Glutamyl-tRNA synthetase from Thermosinus carboxydivorans presents a binder with a largely greasy, helical surface. Aromatic residues Y19, Y22, F33 and F34 stand among the aliphatic V26, V27, V30, I117 and I118, while A23 and A24 leave little side chain to grip. Charge is sparse: D28, K35 and R122 lie around this patch. The problem is to cover the nonpolar surface with side chains of the right size while still satisfying the polar groups nearby. The target chain studied here, possibly one domain of the enzyme, is: MTPEKRAWLVQVVAAVQDYISYAAQVVDHVDIFFKDEVEFESDEARQVLTDPDIPQVMAAFKSKLAALQVVVAPAVQAVLKGITKELKVGGKKVYMPIRVALTGRTHGLDLDKFIAIIGKERTLVRLQQTLAKIGL

The binder is a 78-residue minibinder, and its starting sequence is: MEELFRQLNPTTQAVLVYLRAYLRDKYFEQKAAGKSKEEIRAELMKIADKYYRKVAKYEPNGEQLQQVLNEIVEEIVG

Folding the sequences together gives this model.
Amino acid sequence: MTPEKRAWLVQVVAAVQDYISYAAQVVDHVDIFFKDEVEFESDEARQVLTDPDIPQVMAAFKSKLAALQVVVAPAVQAVLKGITKELKVGGKKVYMPIRVALTGRTHGLDLDKFIAIIGKERTLVRLQQTLAKIGL
Amino acid sequence: MEELFRQLNPTTQAVLVYLRAYLRDKYFEQKAAGKSKEEIRAELMKIADKYYRKVAKYEPNGEQLQQVLNEIVEEIVG
């Protein structure tokens, strides 16, 4: 086996292992994909949504997600990265508030894949419900 | 199975793609451990039943979901 073919196989194995690891997390936490209401896991999670940048982050996210024709993980990732560039804020200021608003958690499943699973409509409805709950 | 799968809620369809991958990995893990087809089928059905119990109330087509889950396990085990 050539070094190039071995390096390629290592990348393939790593990609498969990452996919299986994510699938295990989806199965372990399956109900958060279907629940209508977000429950914050902690006060720290809730405090994420008090950042002054959140109104413009959420407005940009809602607009860009609504405009996506196909809601797949790479497209969602591009939306999230685009917001960080447009608003000139760090990725954590974009990713973390959206994650908390949709899942109530500060850690866990890849956000782009999570949004692709629940789809555009469920994402926007859940986001609106969470923001309304906290007065935004 | 394609027709029944398409009748399910789109979120359910997306989660089932990951569940199928998870069940297939479990199949190979247990086969490597020397378990019989019947033992593996029983284990995969336990996992599928846990999934069903967690999500059936969110899926309007619950009987179709149960049938799709059964077919996924049969596809994997043979």
């Amino acid at each position: 086996m050539t070094p190039e073919k071995r390096a390629w196989l290592v990348q393939v194995v790593a990609a498969v292992q990452d996919y299986i690891s994510y699938a295990a997390q989806v199965v372990d936490h399956v109900d958060i994909f279907f629940k209508d209401e977000v429950e914050f896991e902690s006060d720290e999670a809730r405090q994420v949504l008090t950042d002054p940048d959140i109104p413009q982050v959420m407005a940009a996210f809602k607009s860009k997600l609504a405009a996506l024709q196909v809601v797949v993980a790479p497209a969602v990732q591009a939306v999230l990265k685009g917001i960080t560039k447009e608003l000139k804020v760090g990725g954590k200021k974009v990713y973390m508030p959206i994650r908390v608003a949709l899942t109530g958690r500060t850690h866990g499943l890849d956000l782009d894949k999570f949004i692709a699973i629940i789809g555009k409509e469920r994402t926007l409805v859940r986001l609106q419900q969470t923001l309304a709950k906290i007065g935004l | 199975m394609e027709e029944l799968f398409r009748q399910l809620n789109p979120t359910t369809q997306a989660v089932l793609v990951y569940l199928r991958a998870y069940l297939r990995d479990k199949y190979f893990e247990q086969k490597a451990a020397g378990k019989s087809k019947e033992e593996i089928r029983a284990e995969l059905m336990k996992i599928a039943d846990k999934y069903y119990r967690k999500v059936a109330k969110y899926e309007p087509n619950g009987e179709q979901l149960q049938q799709v889950l059964n077919e996924i396990v049969e596809e994997i085990v043979g």

Its second helix supplies most of the interface, from T11 to D25, and its third helix adds Y51, K54, V55 and Y58. Structures and outcomes alike are computed, not measured: the effect of each change is inferred from how a structure prediction model rates the interface. In each trial the variant is compared with the running best, which at first is the starting design.

The first trial is Y18W, in the middle of helix 2. Binder Y18 touches Y19, Y22, A23, V26 and I117 of the target, a mostly nonpolar pocket. It is the Y18W variant whose binding to the target is assessed here, and that binding is predicted to be weaker than that of the running best. W18 keeps all five contacts, so the contact pattern doesn't explain the loss; the larger ring may simply fit less well. The starting design stands.

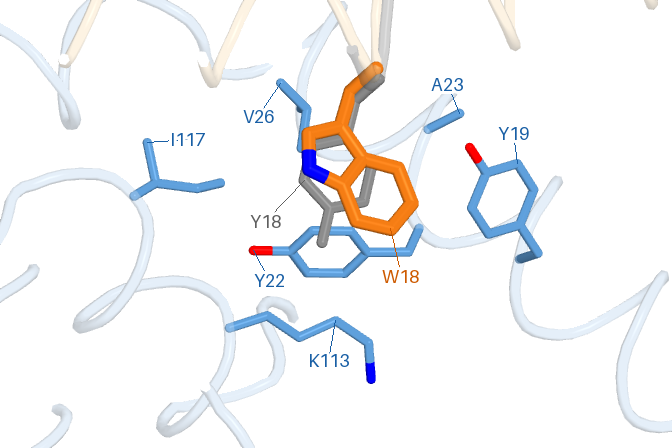
Close-up of Y18W near target residues Y19, Y22, A23, V26, K113 and I117, with the old side chain in gray, the new one in orange and the target's residues in blue. These views use one predicted model apiece and draw its polar contacts as dashes; the text counts only contacts that most of the models share.

The second trial is V15Y, one helical turn before Y18. V15 rests against V26, F33 and F34. V15Y likely disfavors complex formation, so the starting design is kept. Y15 reaches V27 and V30 and hydrogen-bonds to the backbone of V27, and binder Y58 gains contact with D31. In exchange, the contact with F33 goes, and binder V55 lets go of V30. A bulky ring here probably disturbs its neighbors more than its new contacts repay.

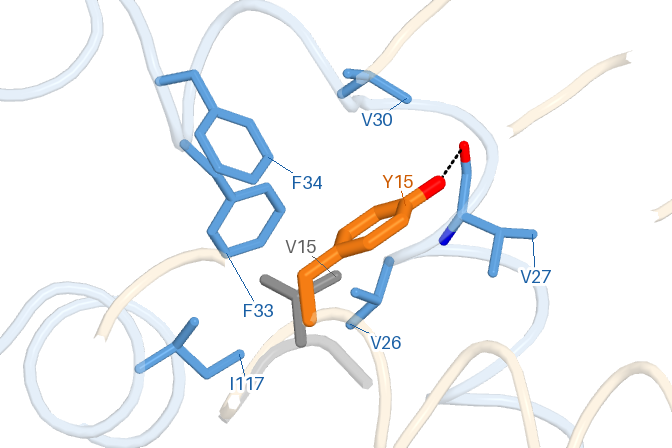
Close-up of V15Y near target residues V26, V27, V30, F33, F34 and I117.

The next trial puts a different residue at the same position: V15T, again replacing the valine that meets V26, F33 and F34. Modelled in complex with the target, the V15T variant is seemingly a stronger binder, and it becomes the running best. T15 touches V26, V30 and F33, and binder K54 now hydrogen-bonds to the backbone of D28. Threonine is close to valine in size, so the fit is probably preserved while the interface gains a polar contact nearby.

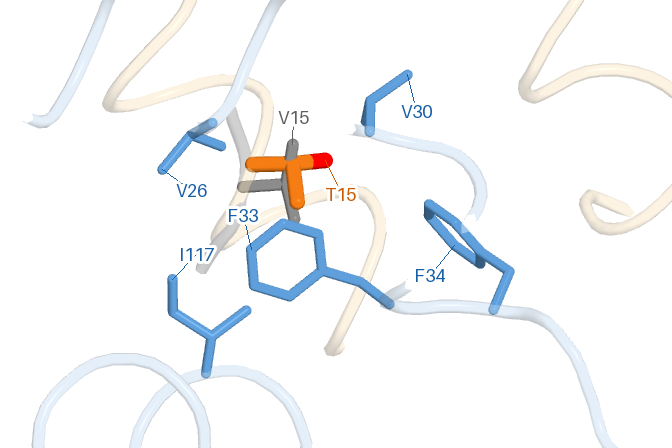
Close-up of V15T near target residues V26, V30, F33, F34 and I117.

V55W moves to helix 3, where V55 sits against V30 and F34. Against the target, the V55W variant is predicted to perform far worse than the running best, which is unchanged. The model finds no placement it trusts, so there are no new contacts to interpret. Tryptophan's much greater bulk is the likely difficulty.

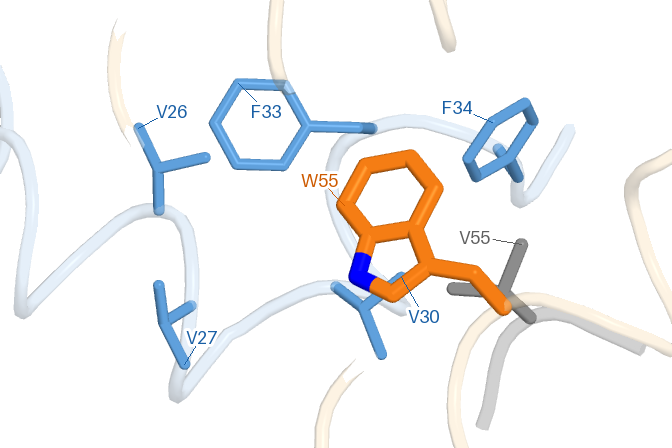
Close-up of V55W near target residues V26, V27, V30, F33 and F34.

T11I lies near the start of helix 2. T11 touches F33 and F34 and hydrogen-bonds to R122. It is the T11I variant whose binding is assessed here, and that binding is predicted to be stronger than that of the running best, so I11 is carried forward beside T15. I11 gives up the hydrogen bond but keeps both phenylalanines and adds nonpolar contact with I118 and R122. A larger, greasier side chain probably suits these neighbors better.

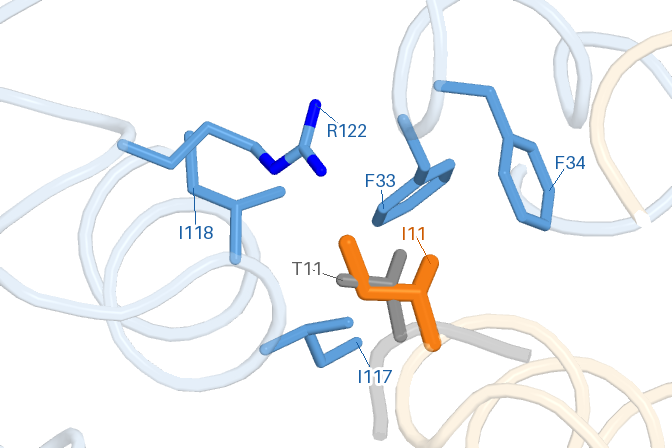
Close-up of T11I near target residues F33, F34, I117, I118 and R122.

V55L returns to the helix 3 valine that meets V30 and F34. V55L likely disfavors complex formation, and strongly; the running best is retained. Again the predicted complex is too uncertain to read contacts from. Leucine is as nonpolar as valine but larger, which suggests that room is limited here.

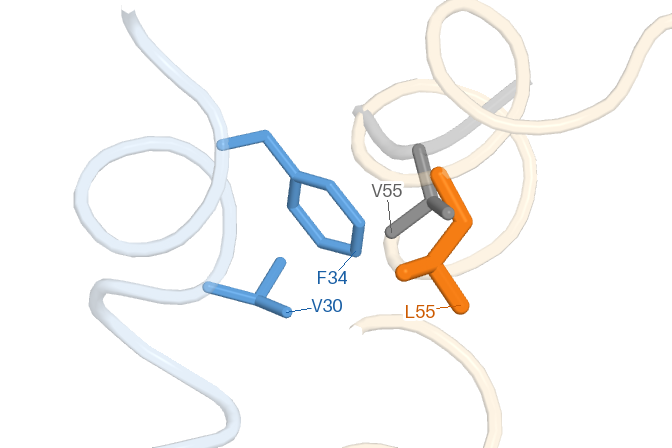
Close-up of V55L, laid onto the earlier design's pose, near target residues V30 and F34.

F28L is a change toward the end of helix 2, at a residue with no steady contact with the target. The F28L variant, modelled in complex with the target, is seemingly no different as a binder, and the running best stays. L28 makes no steady contact either, which fits the flat result.

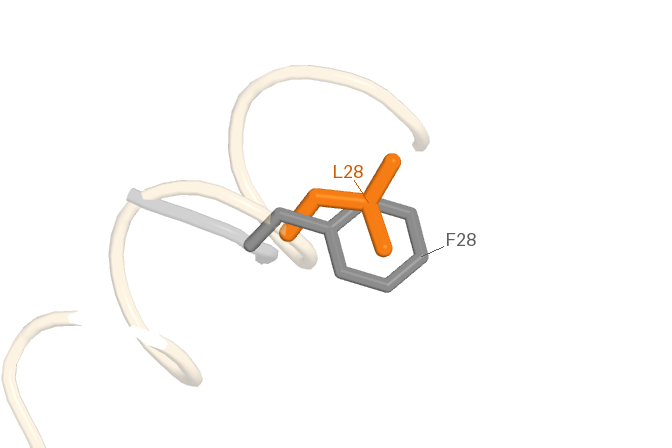
Close-up of F28L, with no target residue near enough to be drawn.

Y18L replaces the tyrosine that meets Y19, Y22, A23, V26 and I117. Against the target, the Y18L variant is predicted to perform far worse than the running best, which remains in place. L18 holds on to V26 alone, and T15 loses its own contact with V26. Binder Y22 does gain A23, and binder K50 forms a salt bridge with D28, but neither seems to compensate. Losing the broad aromatic side chain is the likely cause.

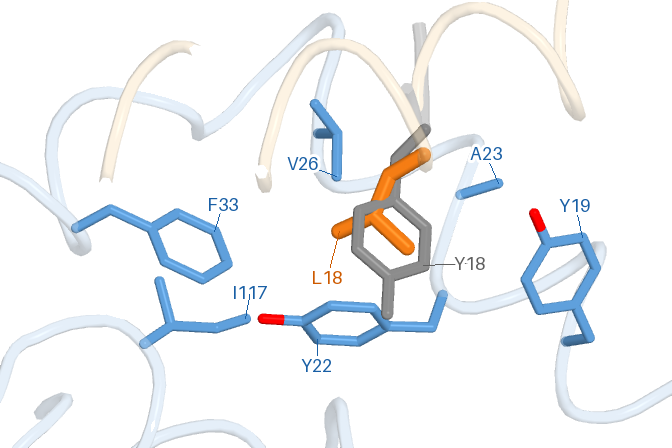
Close-up of Y18L near target residues Y19, Y22, A23, V26, F33 and I117.

T12R/A21S makes two changes on helix 2. T12 touches F34, and A21 touches Y19. It is the T12R/A21S variant whose binding is assessed here, and that binding is predicted to be weaker than that of the running best, so neither change is kept. R12 still meets F34, while S21 still meets Y19 and adds a hydrogen bond to it. The contacts leave the loss unexplained, and the two changes can't be told apart.

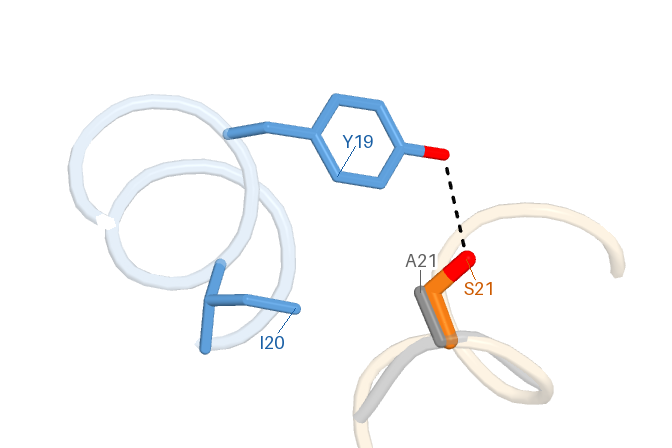
Close-up of A21S, from the T12R/A21S variant, near target residues Y19 and I20.

Q30M lies further along helix 2, at a residue that makes no steady contact with the target. Q30M likely leaves complex formation unaffected, and the running best is unchanged. M30 finds no steady contact either, so its added greasiness has nothing on the target to act on.

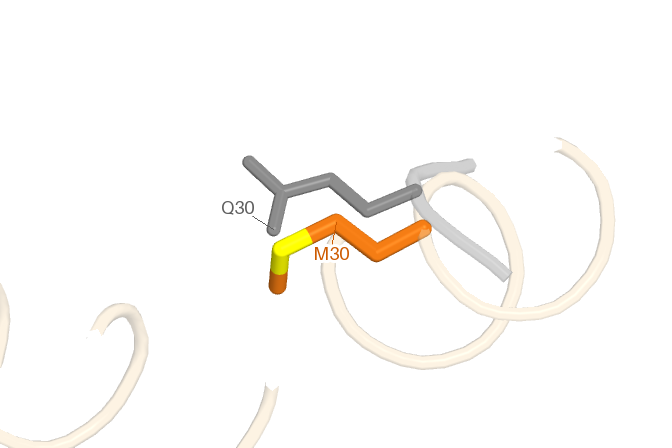
Close-up of Q30M, with no target residue near enough to be drawn.

Y22Q/I47L pairs a helix 2 change with one on helix 3. Y22 touches A24 and V27; I47 only grazes V27. The Y22Q/I47L variant, modelled in complex with the target, is seemingly a much weaker binder, and it is dropped. Yet Q22 touches A23, A24, V26 and V27 and hydrogen-bonds to the backbone of A24 and V27, while L47 still only grazes V27. More contacts don't mean a better prediction here. Trading an aromatic ring for a polar chain on a greasy surface may be the cost, though I47L could contribute.

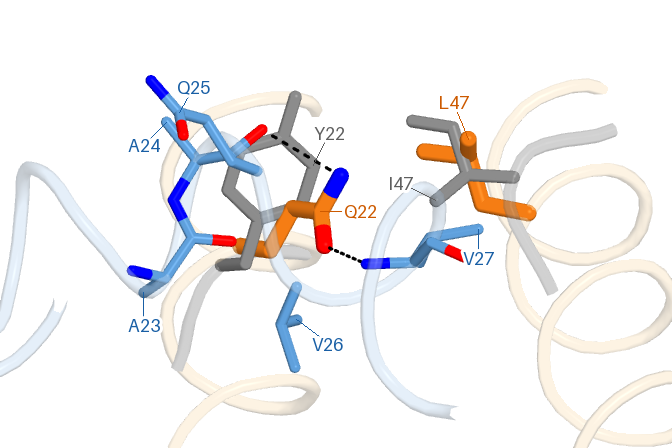
Close-up of Y22Q/I47L near target residues A23, A24, Q25, V26 and V27.

I11Y/Y22V changes two helix 2 contacts. I11 meets F33, F34, I118 and R122, and Y22 meets A24 and V27. Against the target, the I11Y/Y22V variant is predicted to perform worse than the running best, which keeps both original residues. Y11 loses F33 but hydrogen-bonds to the backbone of I118; V22 exchanges V27 for A23. Each site gives up a nonpolar contact, which may matter, but the trial doesn't show which change does the harm.

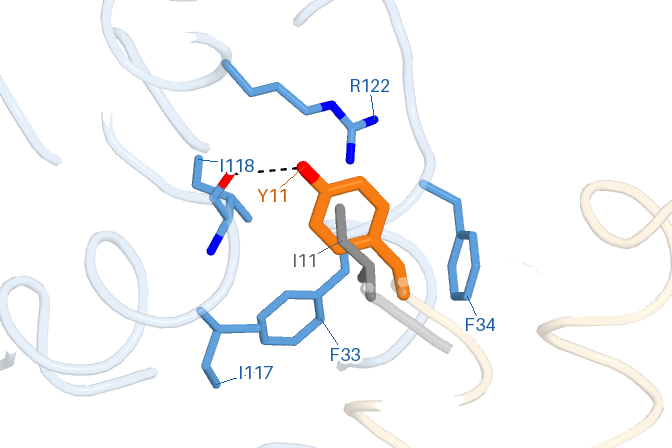
Close-up of I11Y, from the I11Y/Y22V variant, near target residues F33, F34, I117, I118 and R122.

V17Q sits beside Y18 on helix 2, where V17 has only a marginal contact with Y19. It is the V17Q variant whose binding is assessed here, and that binding is predicted to be on par with that of the running best, which stays. Q17 keeps the same slight contact, so a change in polarity probably has little to act on.

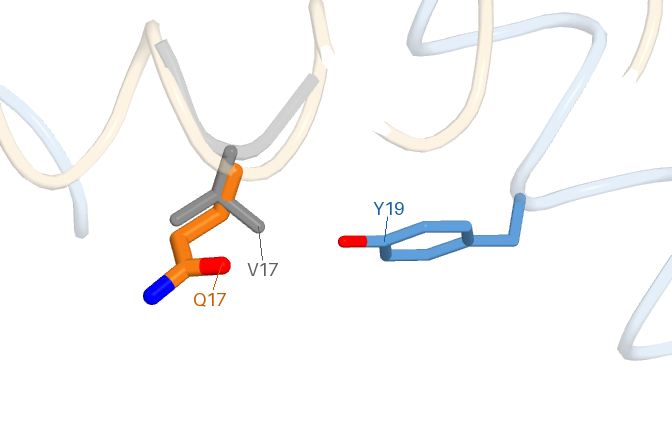
Close-up of V17Q near target residue Y19.

Y18F/V55Y alters both helices at once. Y18 meets Y19, Y22, A23, V26 and I117, and V55 meets V30 and F34. Y18F/V55Y likely disfavors complex formation, by a large margin, and the running best is kept. No reliable arrangement emerges at either position. The larger side chain at 55 is a plausible cause, given V55W and V55L, but the effect of Y18F remains unknown.

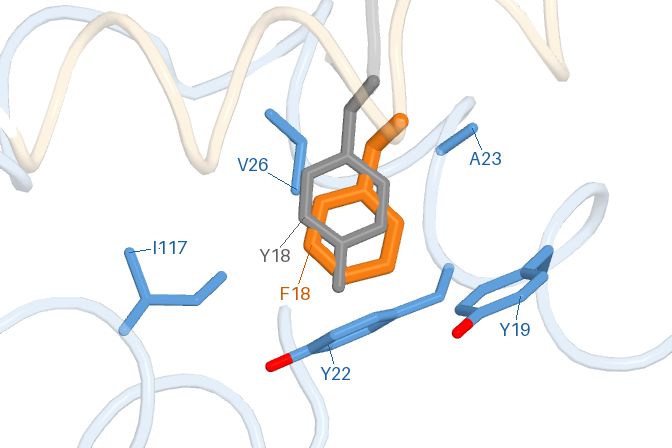
Close-up of Y18F, from the Y18F/V55Y variant, near target residues Y19, Y22, A23, V26 and I117.

N61R falls in a loop, at a residue without steady contact with the target. The N61R variant, modelled in complex with the target, is seemingly no different as a binder, so the running best stands. R61 makes no steady contact either; its added charge appears to find no partner.

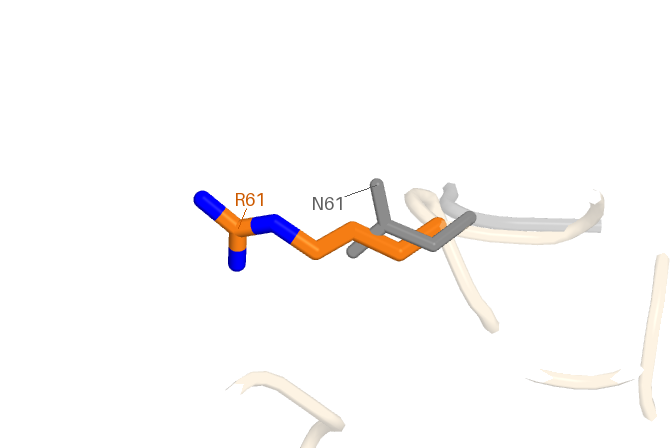
Close-up of N61R, with no target residue near enough to be drawn.

V17K/D25W changes two helix 2 residues: V17, which grazes Y19, and D25, which touches I20. Against the target, the V17K/D25W variant is predicted to perform on par with the running best, and neither change is adopted. K17 still grazes Y19 and W25 still touches I20. With the contacts unchanged, a level result is unsurprising, though opposing small effects could be hidden.

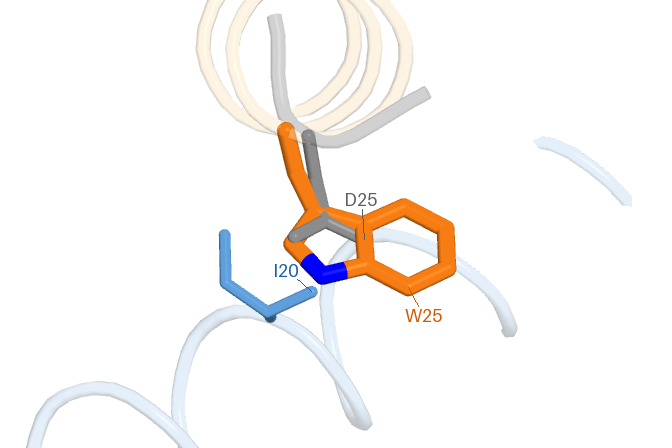
Close-up of D25W, from the V17K/D25W variant, near target residue I20.

N9M/E29K joins a loop change just before helix 2 to one near that helix's far end. N9 only brushes F34, and E29 has no steady contact. It is the N9M/E29K variant whose binding is assessed here, and that binding is predicted to be stronger than that of the running best, so both changes are carried forward. M9 now lies firmly against F34, and T15 gains contact with F34 too; K29 still touches nothing steadily. Methionine's longer, nonpolar side chain offers a likely reason, but a contribution from E29K can't be excluded.

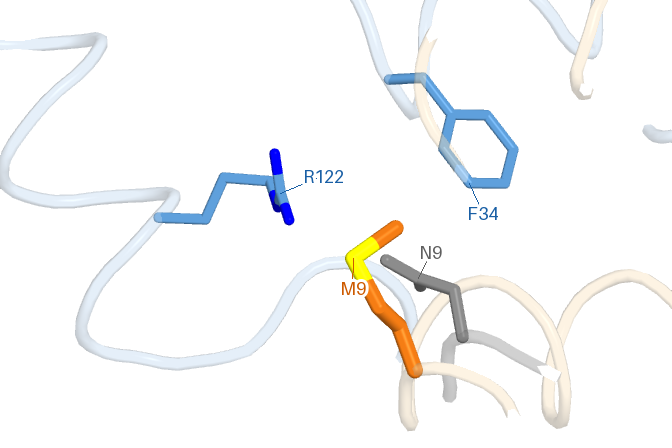
Close-up of N9M, from the N9M/E29K variant, near target residues F34 and R122.

L8F/R20E changes a loop residue and a helix 2 residue, neither in steady contact with the target. L8F/R20E likely disfavors complex formation, and severely, leaving the running best as it was. The model can't place this variant with confidence. Since neither original residue touches the target, the contacts offer no explanation, and the blame can't be divided.

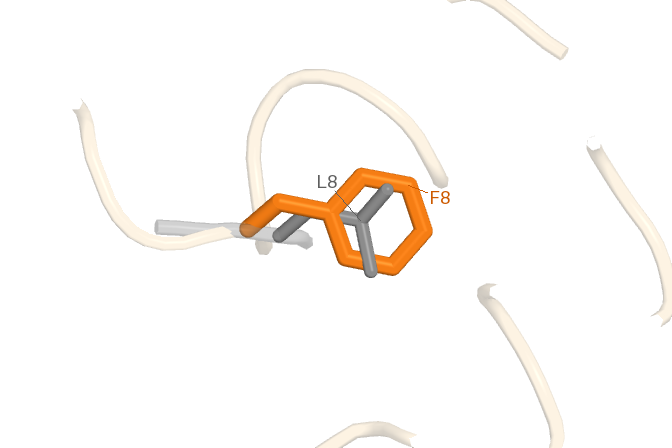
Close-up of L8F, from the L8F/R20E variant, laid onto the earlier design's pose, with no target residue near enough to be drawn.

R20E/Y51F brings R20E together with a change on helix 3. R20 has no steady contact, while Y51 touches V30. The R20E/Y51F variant, modelled in complex with the target, is seemingly a far weaker binder, and the running best is unchanged. Once more no dependable pose results. R20E reverses a charge and is common to this trial and the previous one, which makes it suspect, but it is never tested alone.

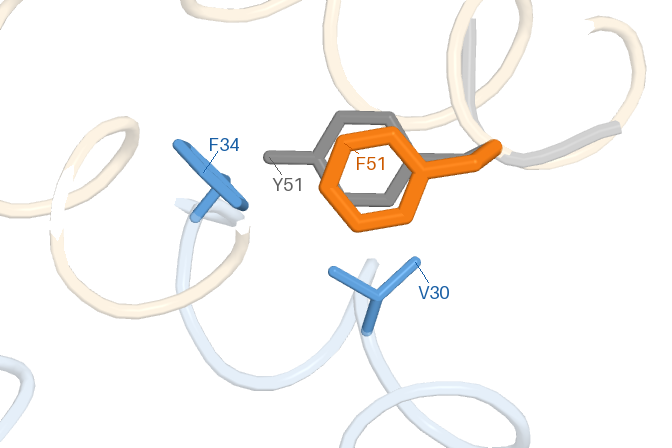
Close-up of Y51F, from the R20E/Y51F variant, laid onto the earlier design's pose, near target residues V30 and F34.

The overall best is therefore the variant from the N9M/E29K trial, which differs from the starting design by N9M, T11I, V15T and E29K. It is predicted to bind far better than the start, and its modelled interface is confident. Its sequence is: MEELFRQLMPITQATLVYLRAYLRDKYFKQKAAGKSKEEIRAELMKIADKYYRKVAKYEPNGEQLQQVLNEIVEEIVG

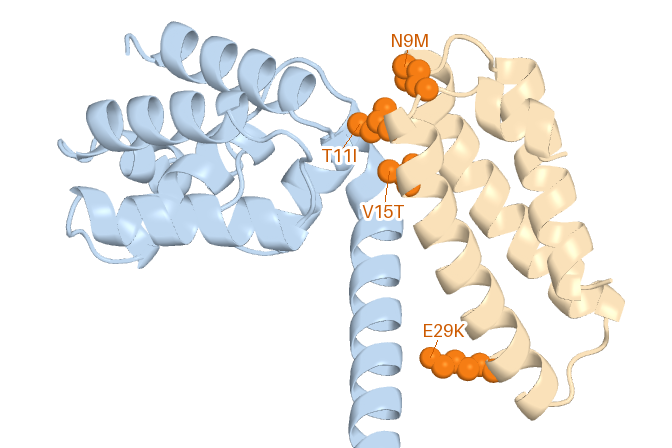
The whole final complex, with the target in pale blue, the binder in pale orange and the side chains that differ from the start as orange spheres.

What this target wants from a binder, as far as the predictions go, is close nonpolar cover with strict limits on size. Around F33, F34 and I118, they favor a greasy side chain at position 11, where isoleucine improves on threonine. Methionine at position 9 appears to extend that cover over F34, though it was tried only together with E29K. Position 15 favors a small side chain: threonine does better than valine, and tyrosine does worse.

Position 18 carries the center of the interface and favors tyrosine. Tryptophan is predicted to be worse and leucine far worse, while phenylalanine was never tested by itself. Tyrosine also looks best at position 22, although both replacements there came with another change. On helix 3, position 55 favors valine against V30 and F34; tryptophan and leucine each fare far worse alone.

The predictions advise against adding bulk at 55, and against counting contacts or hydrogen bonds as proof of improvement, since Y22Q/I47L gains both and still falls far behind. They also urge caution with R20E, present in two failed pairs. Positions 28, 30 and 61, which don't touch the target steadily, and 17, which only grazes it, seem tolerant but offer little to gain.